Designing a minibinder against an Actinomycetes CHAP domain-containing protein

The surface this binder covers centres on a loop carrying a tryptophan and a proline, with lysine and arginine side chains around its edges. It belongs to a CHAP domain-containing protein from Actinomycetes, and the 72-residue minibinder lays two helices across it.

Target sequence: MQVASPGDGTAQGAIEWFQARIGDTSYQGLCEKAVENAWGTTGVWPSAIAHWKGAVRAGKAHTDGSTPPKGAFVYWDISRYGHVGIADGKGGFYATSVNGAIGHANSLSYFDNYLGWSDPQVPAS

Starting binder: LTDEQKQEVAETVAYMAGQVDPSLSKAEQQRIMLKAAEMIVELVLPDTVKDPAERQEYRDYFAELIRARYNQ

At the start, the binder's M16, A36, M39 and I40 surround target P46. On binder helix 1, E11 pairs with target R80, Y15 rests against target Y81, and Q19 lies on target L30. On helix 2, L43 touches target W45 and R57, V44 covers target I49 and A50, and D47 pairs with target K53.

All structures and binding changes here come from computational prediction, not from measurement. Each candidate is made from, and compared with, the parent sequence, meaning the best design up to that point.

1. K35R, on helix 2, is predicted to boost binding. Neither the lysine nor the arginine holds a steady contact with the target, and both are positively charged, so the contacts do not explain the gain. R35 becomes part of the parent sequence.

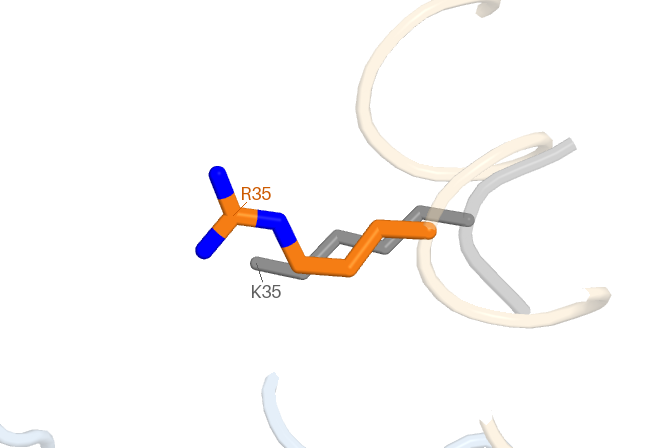
K35R, with the old side chain in gray and the new one in orange; target residues, blue in close-ups, are too distant to appear here. Each close-up shows one of several predicted models, with close polar atoms joined by dashes; the text counts only contacts that most of the models share.

2. With D47V, on helix 2, computed binding goes down. The aspartate forms a salt bridge with target K53, and the valine candidate cannot be placed on the target with confidence. Losing the charge pair is a likely cause, although valine is also a poor helix former. D47 stays.

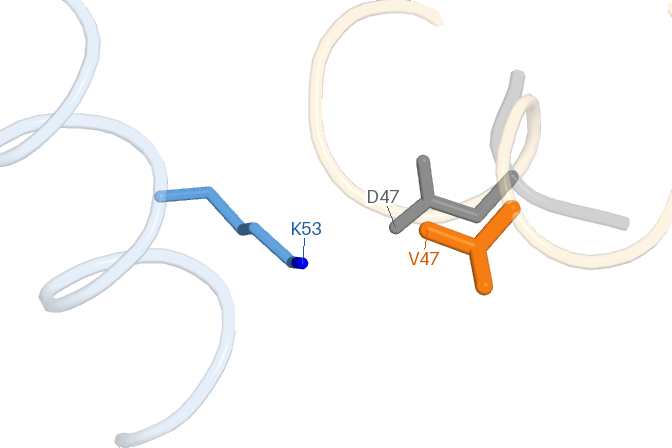
D47V beside target K53.

3. Y15L and L43I together are predicted to diminish binding sharply. In the parent sequence, Y15 lies against target S47 and Y81, while L43 leans on target R57. Leucine at 15 gives up a broad aromatic face, and isoleucine at 43 moves the side chain's branch next to the backbone. Either could spoil the fit, but the candidate has no reliable modelled position from which to judge. Neither edit is kept.

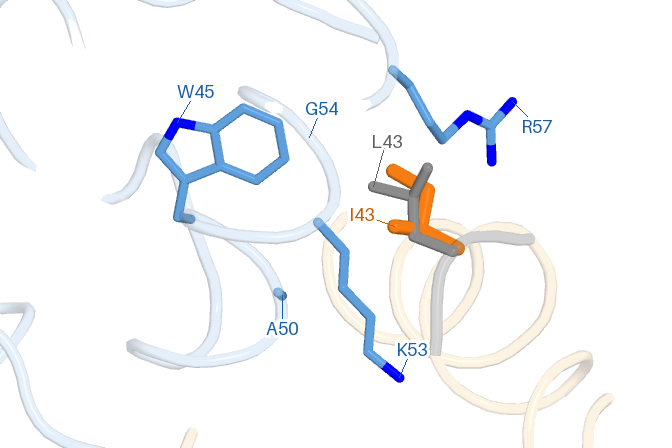
L43I among target W45, A50, K53, G54 and R57.

4. Combining G18A on helix 1 with A36L on helix 2 sends computed binding up by a large margin. G18 only grazes target L30 and K33, whereas A18 sits against L30 and hydrogen-bonds to K33 through its backbone. L36 keeps the alanine's contact with target P46 and also reaches W45. Elsewhere, binder Y15 picks up target L30, the Q19 backbone bonds to target T42, and R35 now bonds to the backbone of target G43. The added nonpolar bulk probably fills spare room, and alanine may steady the helix better than glycine, but the credit cannot be divided. Both edits enter the parent sequence.

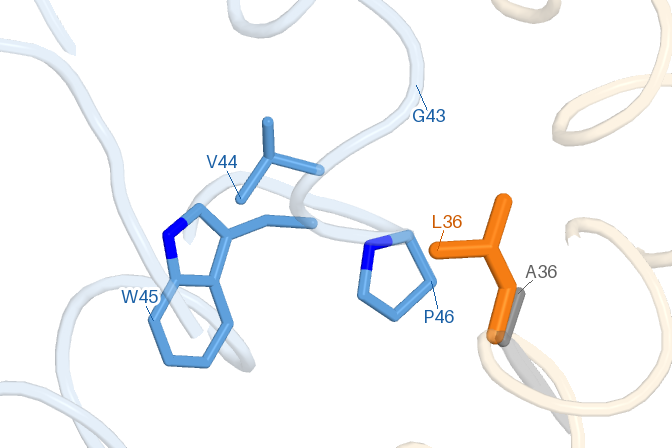
A36L next to target G43, V44, W45 and P46.

5. For L43M with D47Y, computed binding falls steeply. M43 touches target W45 and G54 as well as R57, and Y47 lies against target K53 in place of the salt bridge. Binder M39 also loses its contact with target S125. Touching more residues is no help in this case, plausibly because it cannot make up for the missing charge pair. The parent sequence is unchanged.

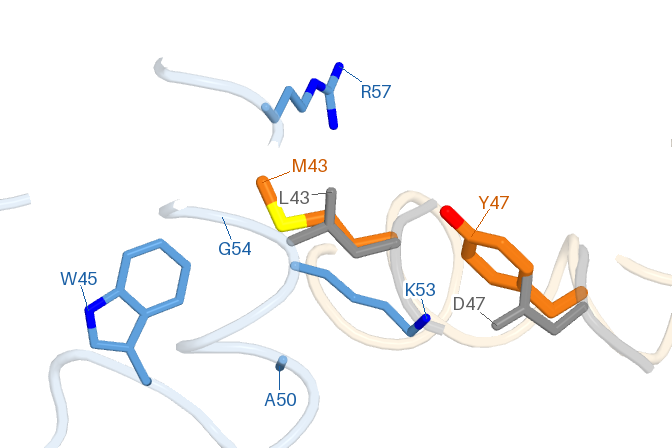
L43M and D47Y with target W45, A50, K53, G54 and R57.

6. E11W, on helix 1, is predicted to diminish binding greatly. The glutamate both lies along target R80 and forms a salt bridge with it. Tryptophan can stack on arginine in principle, but the placement of this candidate is too uncertain to show any such contact. Lost charge and added bulk are both reasonable suspects, and E11 is retained.

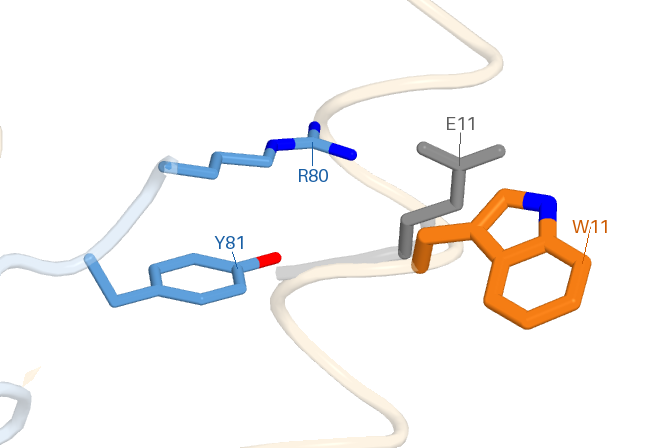
E11W overlaid on the parent sequence's pose, near target R80 and Y81.

7. The candidate carrying E11D and R35T shows a large drop in computed binding. D11 still makes the salt bridge to target R80 but, being one carbon shorter, no longer lies along it. R35 in the parent sequence hydrogen-bonds to the backbone of target G43 and V44, while T35 finds no lasting partner. The contact between binder M39 and target S125 goes too. Reach may matter at both positions, though this pair cannot show which matters more. Both edits are discarded.

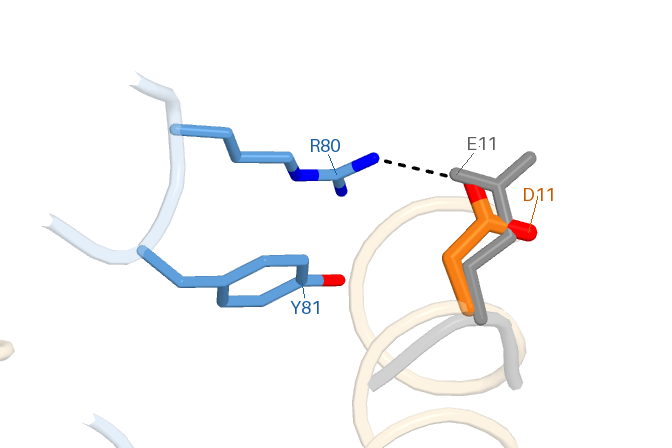
E11D alongside target R80 and Y81.

8. Y15A plus M39H takes computed binding far down. Y15 spans target L30, S47 and Y81, and alanine leaves only a faint touch on L30. H39 still meets target W45 and P46 but misses S125. Binder E11 also stops lying along target R80, and R35 loses its bond to target V44. The gap left by the tyrosine ring is a plausible cause, but the histidine may contribute. Neither edit carries forward.

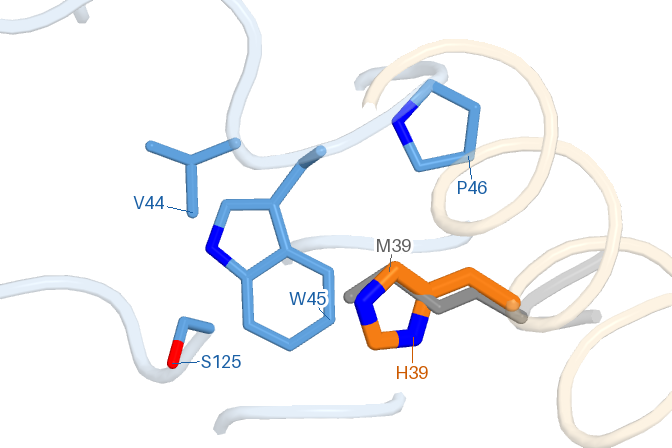
M39H with target V44, W45, P46 and S125.

9. On its own, E11L is predicted to diminish binding. Leucine only brushes target R80 and Y81, and the salt bridge is gone. The backbone bond from binder E8 to R80 and the M39 contact with target S125 also disappear, while the backbone of binder E42 gains a bond to target R57. Together with E11W, this suggests that R80 is better served by an acidic partner than a hydrophobic one. The parent sequence keeps E11.

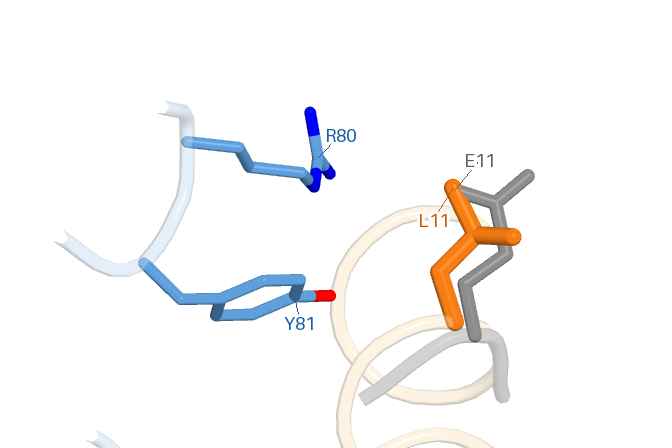
E11L near target R80 and Y81.

10. When L43E is paired with D47E, computed binding goes down heavily. E43 forms a salt bridge with target R57 and E47 preserves the one with target K53, so the contacts alone look favorable and do not account for the result. Perhaps an exposed charge pair is worth less than leucine's nonpolar contact, or two glutamates a helical turn apart repel each other. L43 and D47 remain.

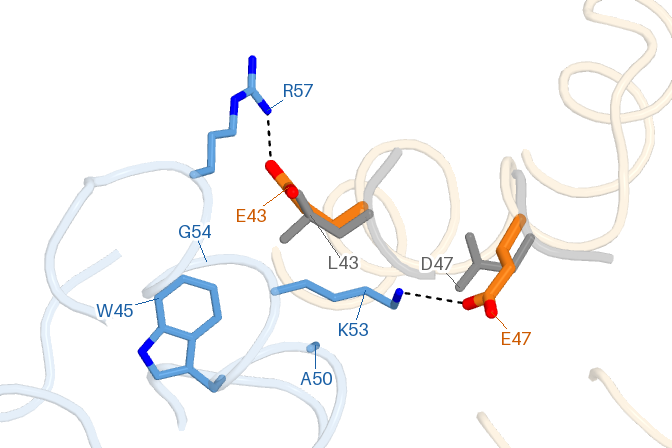
L43E and D47E facing target W45, A50, K53, G54 and R57.

11. R35L is predicted to diminish binding severely. Leucine's side chain cannot donate the hydrogen bonds that arginine makes to the backbone of target G43 and V44, and it settles on nothing else. Binder M39 again loses target S125, and the E42 backbone again gains a bond to target R57. This single edit shows that R35 matters in the current parent sequence, probably through its long reach and polar tip. It also suggests that R35T could explain much of the drop in candidate 7. The arginine stays.

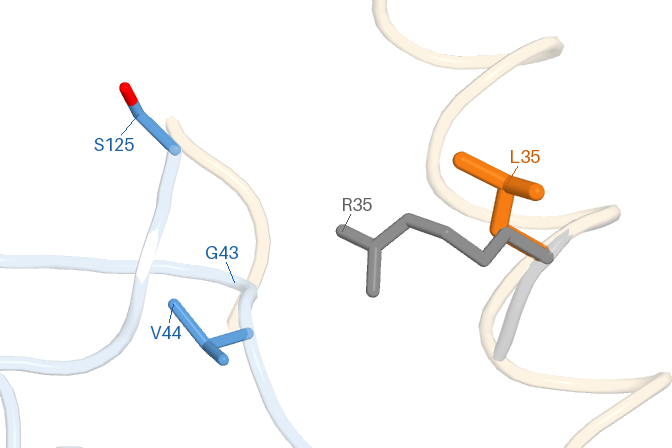
R35L with target G43, V44 and S125.

12. With M39Q and I40V, both on helix 2, computed binding goes up. Glutamine is about as long as methionine and keeps the contacts with target W45 and P46, while its amide turns a simple touch on target S125 into a hydrogen bond. The smaller V40 still rests on P46. The new bond is an attractive explanation, but neither edit is tested alone. Both join the parent sequence.

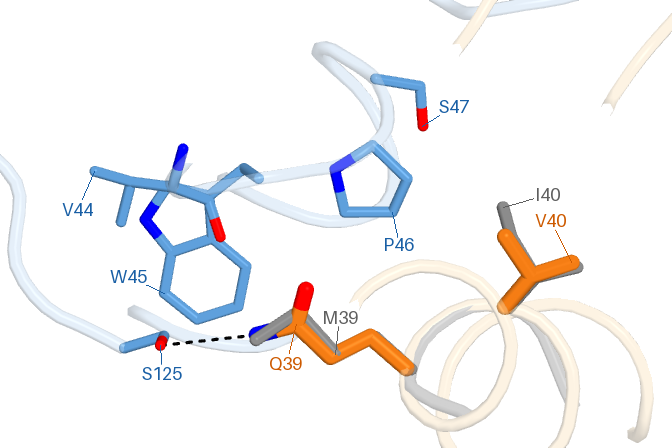
M39Q and I40V beside target V44, W45, P46, S47 and S125.

13. Q19D with Q39E leaves computed binding about where it was. On helix 1, D19 gives up target L30 and the bonds to the backbone of target K33 and P46. It instead touches target T42, adds a bond to the G43 backbone, and sits near the like-charged target E36. E39 trades target W45 and S125 for a salt bridge with R57. Binder T12 also gains a bond to target R80, and L43 reaches target K53. Gains and losses appear to cancel, and the parent sequence stands.

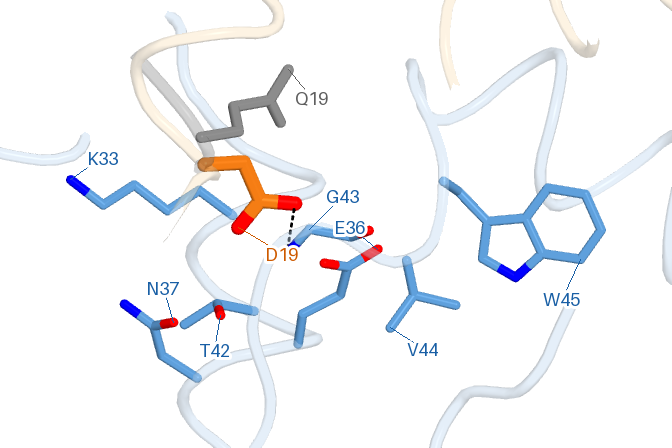
Q19D among target K33, E36, N37, T42, G43, V44 and W45.

14. M16I and L36Y in combination are predicted to diminish binding. I16 still touches target P46, and Y36 keeps target W45 and P46 while adding contact with G43 and a bond to its backbone. Binder T12 gains a bond to target R80, but Y15 and A18 both lose target L30, and A18 loses its bond to target K33. The larger ring or the branched isoleucine may shift helix 1, so that a local gain costs contacts further away. Neither edit is adopted.

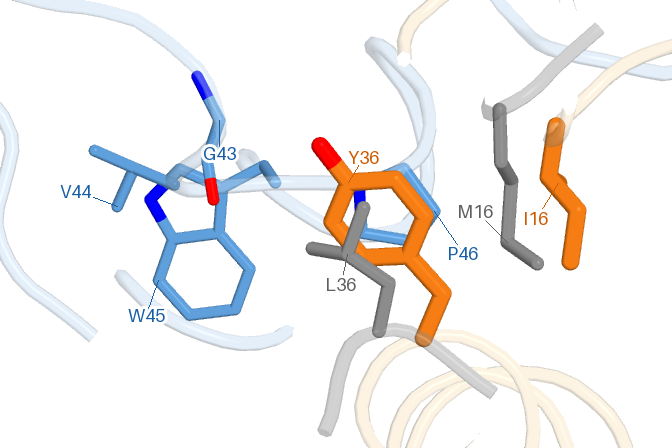
L36Y and M16I around target G43, V44, W45 and P46.

15. After L43Q and D47L, computed binding is much lower. Q43 stays against target R57 and adds a hydrogen bond to it, while L47 touches target K53 without pairing with its charge. Binder I32 loses target G43, and Q39 loses its bond to target S125. As in candidates 2 and 5, a neutral residue at 47 seems a poor substitute for aspartate, though the polar residue at 43 may share the blame. The candidate is set aside.

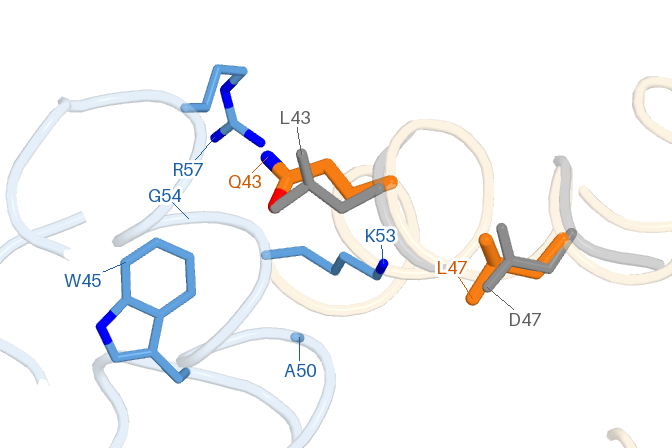
L43Q and D47L near target W45, A50, K53, G54 and R57.

16. Y15M together with A18V is predicted to diminish binding substantially. M15 holds on to target Y81 but not L30 or S47, and V18 makes the same contacts as alanine. Binder Q19 loses target L30 and I32 loses target G43, while T12 bonds to target Y81 and L43 reaches target K53. A flexible methionine probably cannot cover what the ring does, and valine may crowd its site or strain the helix. The parent sequence is retained.

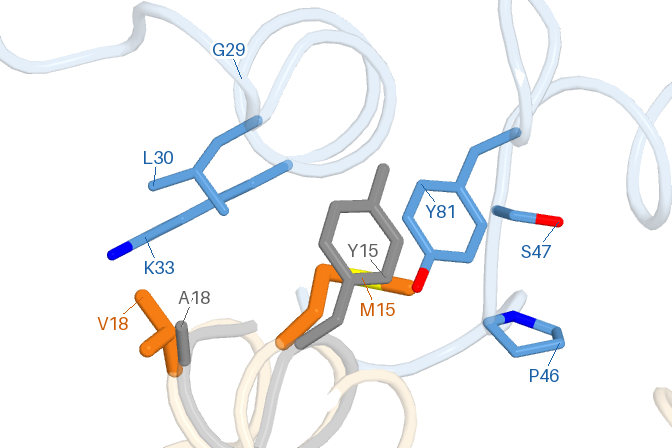
Y15M and A18V with target G29, L30, K33, P46, S47 and Y81.

The best design overall is candidate 12, which carries G18A, K35R, A36L, M39Q and I40V. Its predicted binding is far above that of the starting binder, and its interface is modelled with confidence.

Final binder: LTDEQKQEVAETVAYMAAQVDPSLSKAEQQRIMLRLAEQVVELVLPDTVKDPAERQEYRDYFAELIRARYNQ

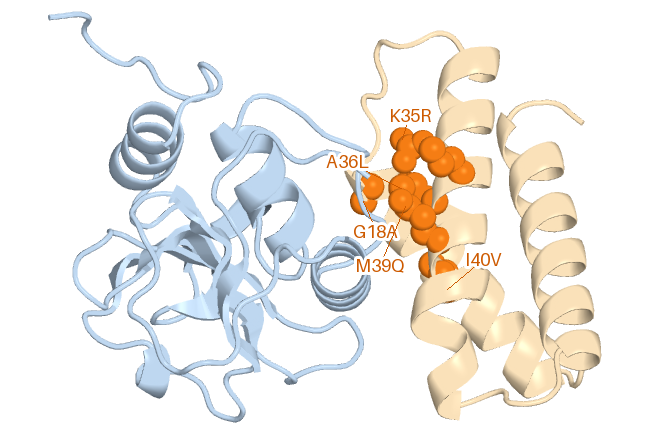
The whole final complex, with the target in pale blue, the binder in pale orange and the side chains that differ from the start as orange spheres.

For this target, the predictions favor close, mostly nonpolar packing around W45 and P46, supplied by binder M16, L36, V40 and the stem of Q39. Beside that core they favor long hydrogen-bonding side chains: R35 reaches the backbone of target G43 and V44, and both R35 and Q39 bond to target S125. Binder Q19 also bonds to the target loop, although Q19D with Q39E is tolerated. Helix 1 does best with aromatic Y15 across target L30, S47 and Y81, and with small A18 against L30.

At the edges, the predictions favor acidic E11 opposite target R80 and D47 opposite target K53, with nonpolar L43 on target R57 and V44 on target I49 and A50. They argue against making either acid hydrophobic or replacing R35 with a shorter, neutral residue. Every candidate that replaces Y15 or L43 also fares much worse, though always with a second edit present. Extra bulk at 18 or 36 beyond alanine and leucine, likewise tried only in pairs, brings no predicted benefit, and an added contact or salt bridge is not by itself a sign of a better design.